Scientist: How does a nanobody hold a surface where oily side chains lie among charged glutamates and lysines, and backbone groups need hydrogen-bond partners? That is the problem at this site on a DUF2442 domain-containing protein from Bacillota.

The target is: MQSPDIKSVEILKEYSLILTFTNGEIKIFNMKPYLKYPIFKPLNNENEFKMFSIIDGTIEWNCGAELSIDTFYLGSKKFNKEELKEM

The starting nanobody is: QVQLVESGGGLVQPGGSLRLSCAASGFNFNNQVMNWVRQPPGKGLEWVSGILSVLGLSTYADSVEGRFTIIRDNDKKMVYLQMTSLKTEDTAVYYCARYSVGSSLSGFDHEGQGTQVTVSS

Backbone model:
């Protein structure tokens, strides 16, 4: 079974992303564990974290960092709208 | 340069209505969850409402649910807050905001001046 492509990305708090997939699923992916690795370290800068594009169904940051669609889809959790209220 | 410009505030009697506007520029509006937050006199920021870009899914603080409606227009890069049945407790400076990515204290990036809403008889 192949992971669906990412259709859209929205930025949430704490280095998390809301991902909408082409199959209609909405999921949350936490980037924070990846920020310790050298290729992702530039994303600790909030401006760099916000600068990305959807390329070939996955996310590519302007600094050159990227993850596979399988990493995003399989590593994310189901979105709960209460995540918007967590202040 | 990121800009968020709030407008539409004013003085209104209890039970009244107002519509707040927020004009956004300088960032990718379509990939940001947009929020309204408010600061009552002498208090910290409190979250009011948020809206996703993709599905337009919106959520509200319990204190405003049923009275306030958040709306976004991605083509015009606008966020609105339609407020009805206003109460004196709604008195605050209102800001539109993005989530703060790495800052933990407020949880929101609110770059604008805000717009004052005063509900008084």

Colleague: Every structure here comes from a model, and binding effects are predicted by scoring those interfaces, not measured. Each step makes replacements in the binder and is compared with the reference, the best design so far.

Scientist: What comes of tyrosine in place of Gln32 and glycine in place of Ser103?

Colleague: Predicted binding is greatly improved, and both enter the reference. Glutamine only grazes the target's Glu10 and Ile11, whereas tyrosine rests against Ile11, plausibly covering that hydrophobic strand residue better. Position 103 has no stable contact either way, but glycine may still contribute.

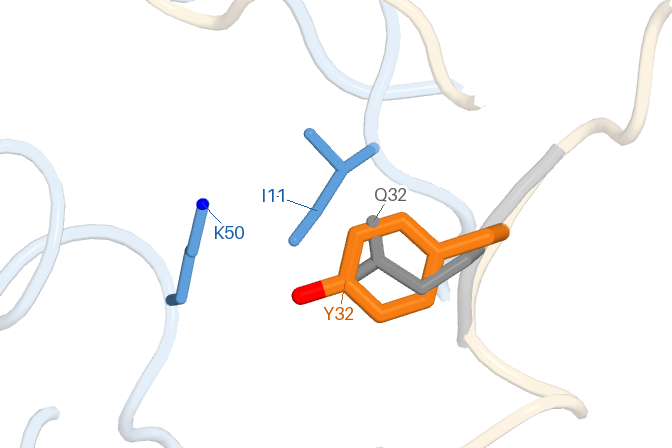
Tyrosine (orange) in place of Gln32 (gray), with target Ile11 and Lys50 (blue). The close-ups each come from a single predicted structure, whose polar contacts are dashed; the discussion ignores those that don't recur across predictions.

Scientist: And phenylalanine in place of Leu57, with glutamine in place of Arg98?

Colleague: Predicted affinity is much lower. Phenylalanine keeps leucine's contact with target Phe79 and adds Ile26 and Lys81, while glutamine removes a positive charge near target Lys50. Both look helpful, but binder Asp109 loses its salt bridge to that lysine, which may be part of the cost.

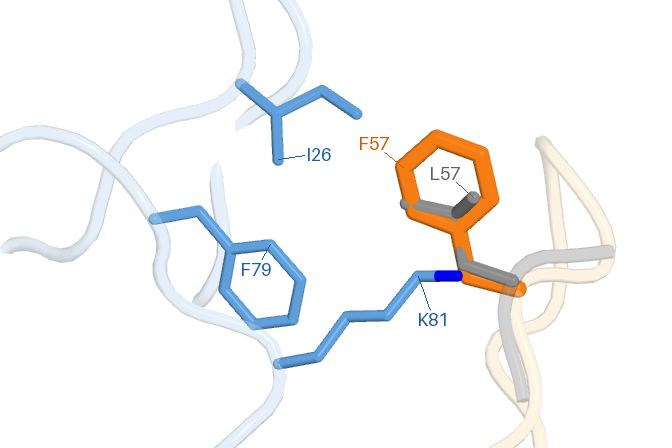
Phenylalanine in place of Leu57, with target Ile26, Phe79 and Lys81.

Scientist: What about tyrosine in place of Asn31 and threonine in place of Ser53?

Colleague: That pair is far inferior by the score. In the reference, Asn31 forms a backbone hydrogen bond with target Ile11 and touches Phe52, while Ser53's backbone bonds to target Glu10. The variant cannot be placed reliably, so its contacts are unknown.

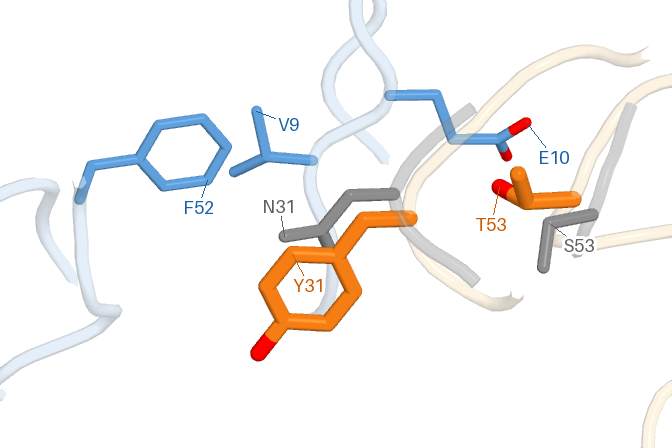
Tyrosine in place of Asn31 and threonine in place of Ser53, overlaid on the reference pose, with target Val9, Glu10 and Phe52.

Scientist: Glutamate in place of Ser58 and tryptophan in place of Val101?

Colleague: Predicted binding is sharply reduced. Ser58 hardly reaches the target, but Val101 nestles against its Tyr15, Glu46, Phe49 and Lys50, bonding backbone to backbone with Glu14 and Tyr15. Tryptophan may fit that spot poorly, though no dependable pose confirms it.

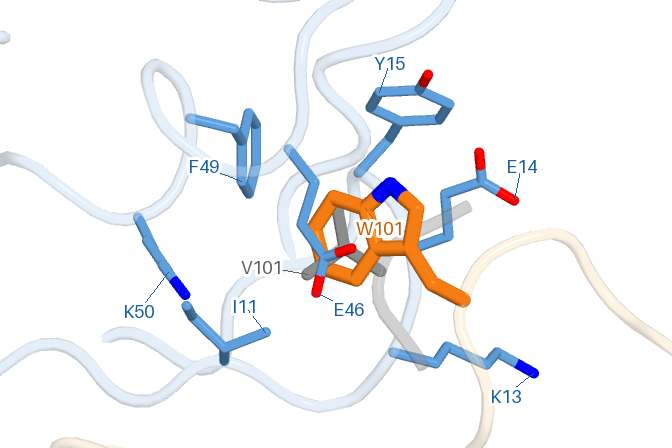
Tryptophan in place of Val101, with target Tyr15, Glu46, Phe49 and Lys50.

Scientist: How do histidine in place of Gly50 and isoleucine in place of Val101 fare?

Colleague: They are far inferior by the score, with an uncertain binding geometry. Gly50 just brushes target Leu84, and isoleucine adds only one carbon to the well-surrounded valine. Either replacement could be responsible.

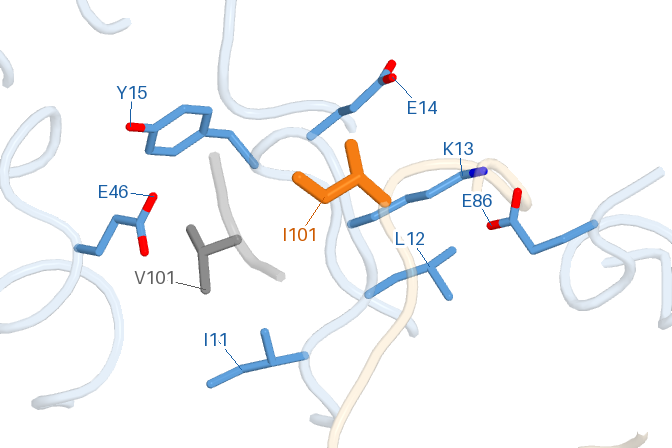
Isoleucine in place of Val101, overlaid on the reference pose, with target Glu14, Tyr15 and Glu46.

Scientist: What follows from tryptophan in place of Ser58 and phenylalanine in place of Gly102?

Colleague: Predicted affinity is lower. Position 58 still only skims target Lys81. Phenylalanine spreads over target Tyr15, Asn44, Asn45, Glu46 and Phe49, but glycine's backbone bond to Glu46 disappears, and binder Val101 stops packing against target Tyr15 and Lys50. The ring seems to gain contact by displacing its own loop.

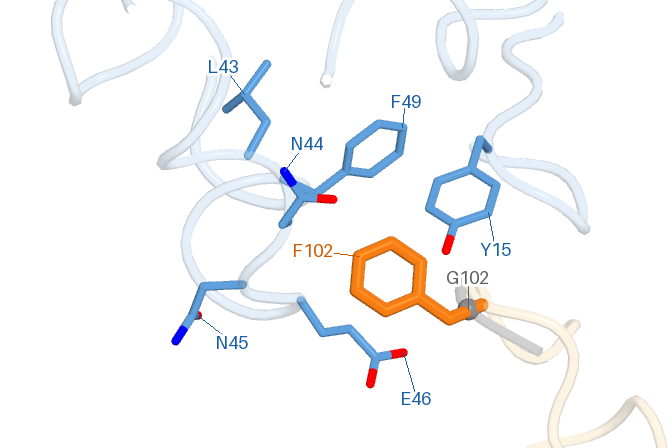
Phenylalanine in place of Gly102, with target Tyr15, Asn44, Asn45, Glu46 and Phe49.

Scientist: And glutamate in place of Val33, with leucine in place of Gly102?

Colleague: Predicted binding is greatly reduced, and no trustworthy pose emerges. Val33 lies against target Leu84, an oily neighbor that probably suits a charge poorly. Leucine might also disturb the backbone bond from Gly102 to target Glu46.

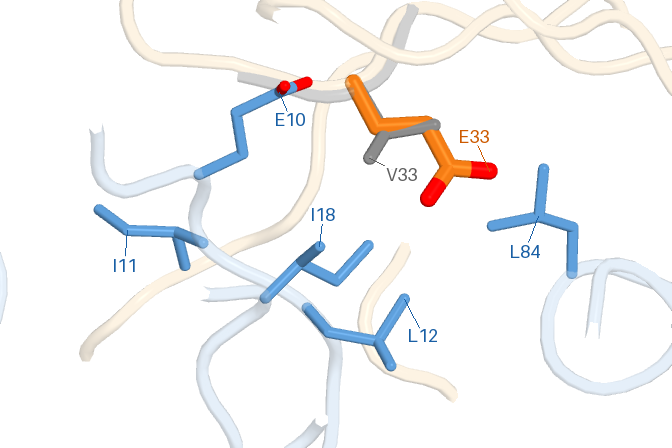
Glutamate in place of Val33, overlaid on the reference pose, with target Glu10, Leu12 and Leu84.

Scientist: Aspartate in place of Leu55 and arginine in place of Tyr99?

Colleague: This step is far inferior by the score. Aspartate nearly loses leucine's contact with target Ile26. Tyr99 lies against target Leu12, Lys13 and Leu84 and hydrogen-bonds to Leu84's backbone; arginine keeps only Lys13 and adds Met87. Both charged replacements appear to sacrifice hydrophobic packing.

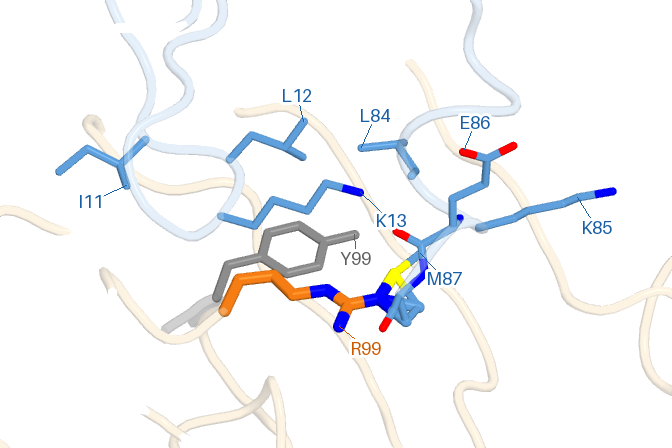
Arginine in place of Tyr99, with target Leu12, Lys13, Leu84 and Met87.

Scientist: What about lysine in place of Tyr32 and valine in place of Tyr99?

Colleague: Predicted affinity is much lower. The new arrangement is uncertain, but removing the rings that cover target Ile11, Leu12 and Leu84 plausibly costs packing, and valine has no hydroxyl for hydrogen bonding.

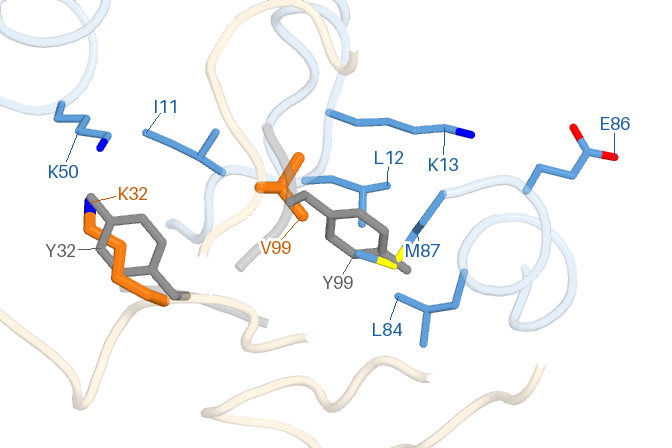
Lysine in place of Tyr32 and valine in place of Tyr99, with target Ile11, Leu12, Lys13 and Leu84.

Scientist: And glycine in place of Leu55, with alanine in place of Gly102?

Colleague: Predicted binding is improved, so both join the reference. Alanine adds packing against target Tyr15 and Glu46 while keeping the backbone bond to Glu46, suggesting that a methyl group fits without disturbing the loop. Glycine gives up target Ile26, but binder Leu52 takes over that contact. The credit cannot be divided between them.

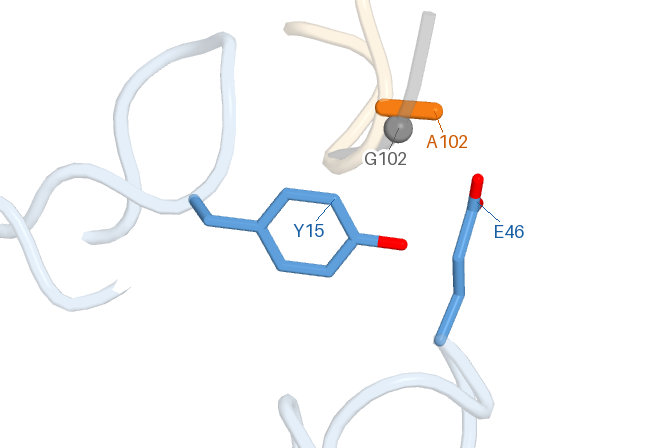
Alanine in place of Gly102, with target Tyr15 and Glu46.

Scientist: What comes of tryptophan in place of Val101 and phenylalanine in place of Ala102?

Colleague: By the score, the result is far inferior. Tryptophan reaches target Asn44 and Asn45 but loses valine's backbone bonds to Glu14 and Tyr15. Phenylalanine merely grazes target Glu46, and binder Asp109 loses its salt bridge. The loop apparently cannot seat so much bulk.

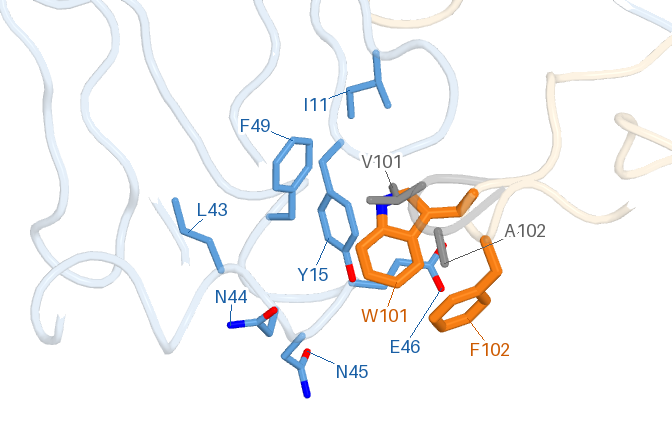
Tryptophan in place of Val101 and phenylalanine in place of Ala102, with target Tyr15, Asn44, Asn45 and Glu46.

Scientist: Valine in place of Asn31 and glutamine in place of Tyr32?

Colleague: Predicted binding is strongly reduced. Valine preserves asparagine's contacts, but glutamine scarcely reaches target Ile11, and binder Leu52 leaves target Ile26. That supports a role for the tyrosine without isolating it.

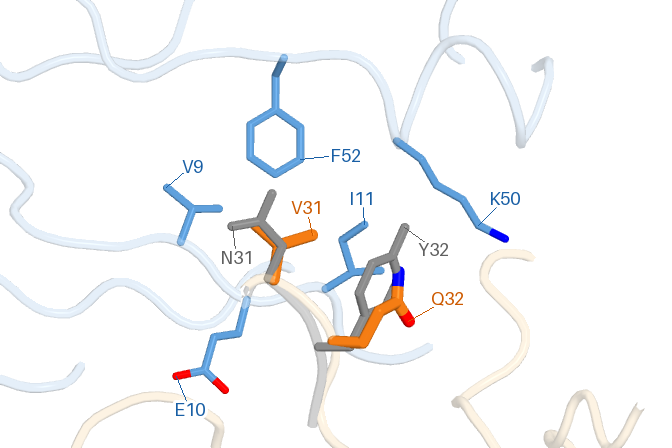
Valine in place of Asn31 and glutamine in place of Tyr32, with target Glu10, Ile11 and Phe52.

Scientist: How about tyrosine in place of Val33 and leucine in place of Val54?

Colleague: Predicted affinity is far lower. Val33 touches target Leu84, and Val54's backbone bonds to target Glu10. Larger side chains might crowd these spots, but without a reliable pose the cause stays open.

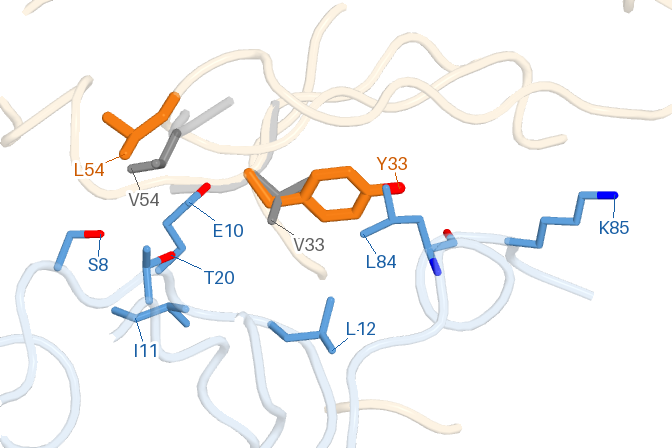
Tyrosine in place of Val33 and leucine in place of Val54, overlaid on the reference pose, with target Ser8, Glu10 and Leu84.

Scientist: And tryptophan in place of Tyr32, with tyrosine in place of Val101?

Colleague: They are far inferior by the score. Tryptophan retains target Ile11 and adds Lys50. Tyrosine bonds to target Glu46's backbone, but valine's bonds to Glu14 and Tyr15 vanish, as does binder Ala102's bond to that same Glu46. Again, a ring seems to unseat the loop.

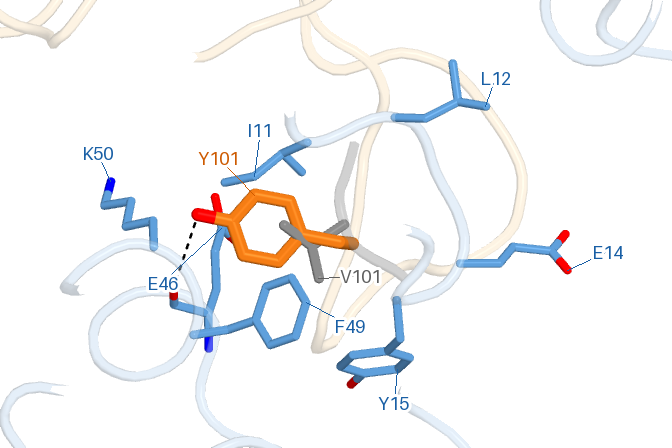
Tyrosine in place of Val101, with target Glu14, Tyr15, Glu46 and Phe49.

Scientist: Asparagine in place of Val54 and phenylalanine in place of Ala102?

Colleague: Predicted binding is much reduced. Asparagine keeps the backbone bond to target Glu10, bonds to Ser8 and touches Thr20. Phenylalanine, however, forfeits alanine's bond to target Glu46, and binder Val101 loses contact with target Lys50. Those losses may outweigh the gains.

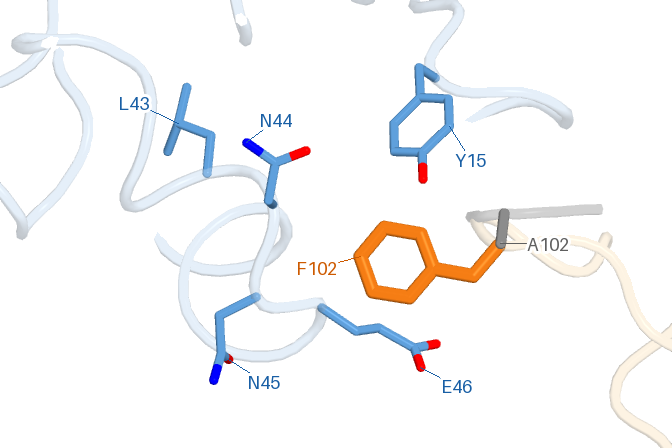
Phenylalanine in place of Ala102, with target Tyr15, Asn44, Asn45 and Glu46.

Scientist: What about threonine in place of Ser53 and phenylalanine in place of Val101?

Colleague: Predicted affinity is far lower, with no convincing placement. Ser53's hold on target Glu10 and Val101's on target Glu14 and Tyr15 are both at stake, so neither replacement can be singled out.

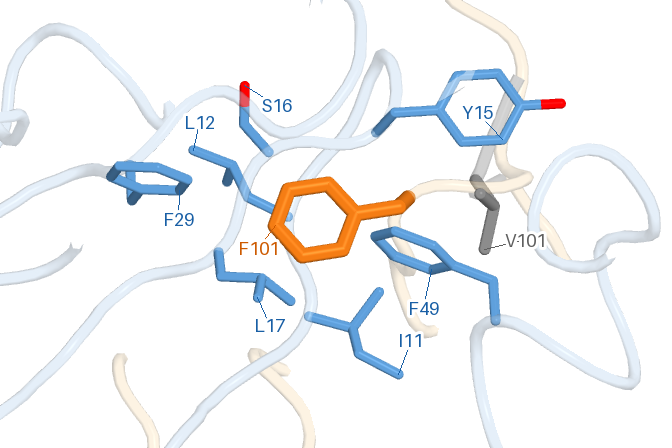
Phenylalanine in place of Val101, overlaid on the reference pose, with target Ile11, Tyr15 and Phe49.

Scientist: How do tryptophan in place of Gly50 and glutamate in place of Thr59 fare?

Colleague: Predicted binding is essentially unchanged, and the reference stays. Where glycine offers almost nothing, tryptophan meets target Phe79, Lys81 and Leu84 and bonds to Leu84's backbone. Glutamate trades threonine's contacts with target Lys81 and Leu84 for Lys85, and sits near the like-charged Glu82. Binder Val33 and Trp47 also lose target Leu84, so gains and losses seem to cancel.

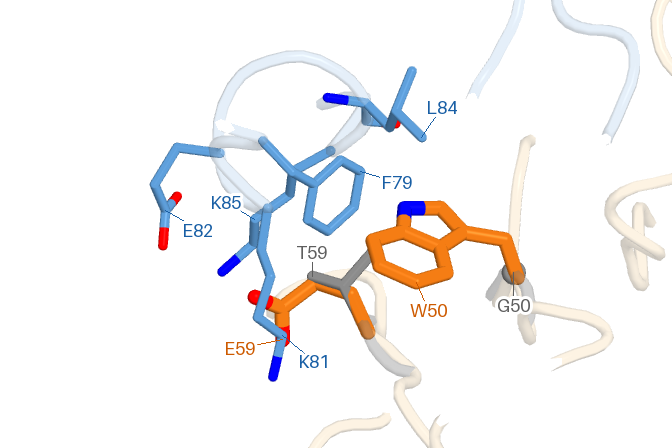
Tryptophan in place of Gly50 and glutamate in place of Thr59, with target Phe79, Lys81, Glu82, Leu84 and Lys85.

Scientist: And isoleucine in place of Gly50, with asparagine in place of Phe108?

Colleague: That variant is far inferior by the score, and its pose is unresolved. It removes the ring resting against target Glu86 and adds a branched side chain near target Leu84. Size at position 50 is an incomplete explanation, since tryptophan can be accommodated.

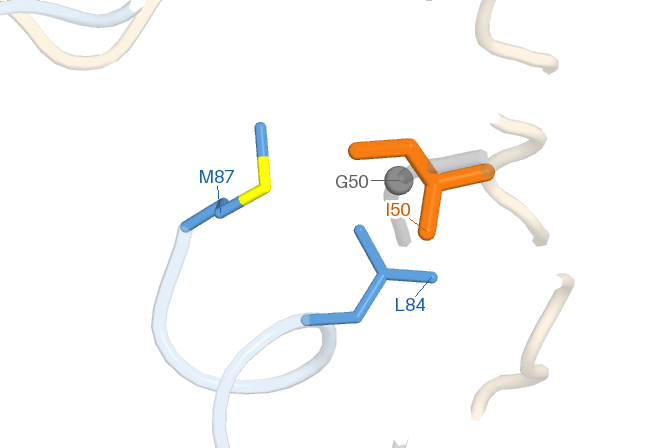
Isoleucine in place of Gly50, with target Leu84 and Met87.

Scientist: Which design is best overall?

Colleague: The one carrying Tyr32, Gly55, Ala102 and Gly103, whose predicted affinity is much higher than the starting nanobody's and whose interface is modelled with confidence.

Its sequence is: QVQLVESGGGLVQPGGSLRLSCAASGFNFNNYVMNWVRQPPGKGLEWVSGILSVGGLSTYADSVEGRFTIIRDNDKKMVYLQMTSLKTEDTAVYYCARYSVAGSLSGFDHEGQGTQVTVSS

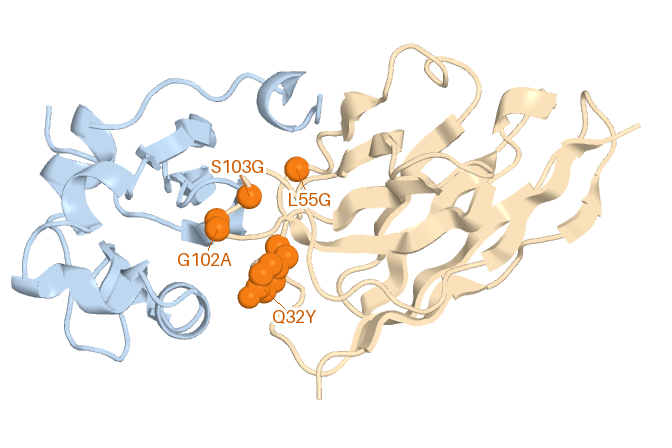
The whole final complex, with the target pale blue, the binder pale orange and side chains that differ from the start as orange spheres.

Scientist: So what does this target want from a binder?

Colleague: Because replacements come in pairs, preferences at single positions are inferences. The predictions favor compact residues in the binder's long loop: valine at 101, with backbone bonds to target Glu14 and Tyr15, and alanine at 102, bonded to target Glu46. They favor tyrosine at 32 over target Ile11, and at 99 between target Leu12 and Leu84.

Around these, the binder's hydrophobic Val33, Trp47 and Leu52 cover target Leu84, the backbone of its Ser53 and Val54 holds target Glu10, and its Asp62 and Asp109 pair with target Lys85 and Lys50. The predictions disfavor bulk at binder positions 101 and 102, charges in place of hydrophobic contacts, and extra packing gained at the expense of backbone hydrogen bonds.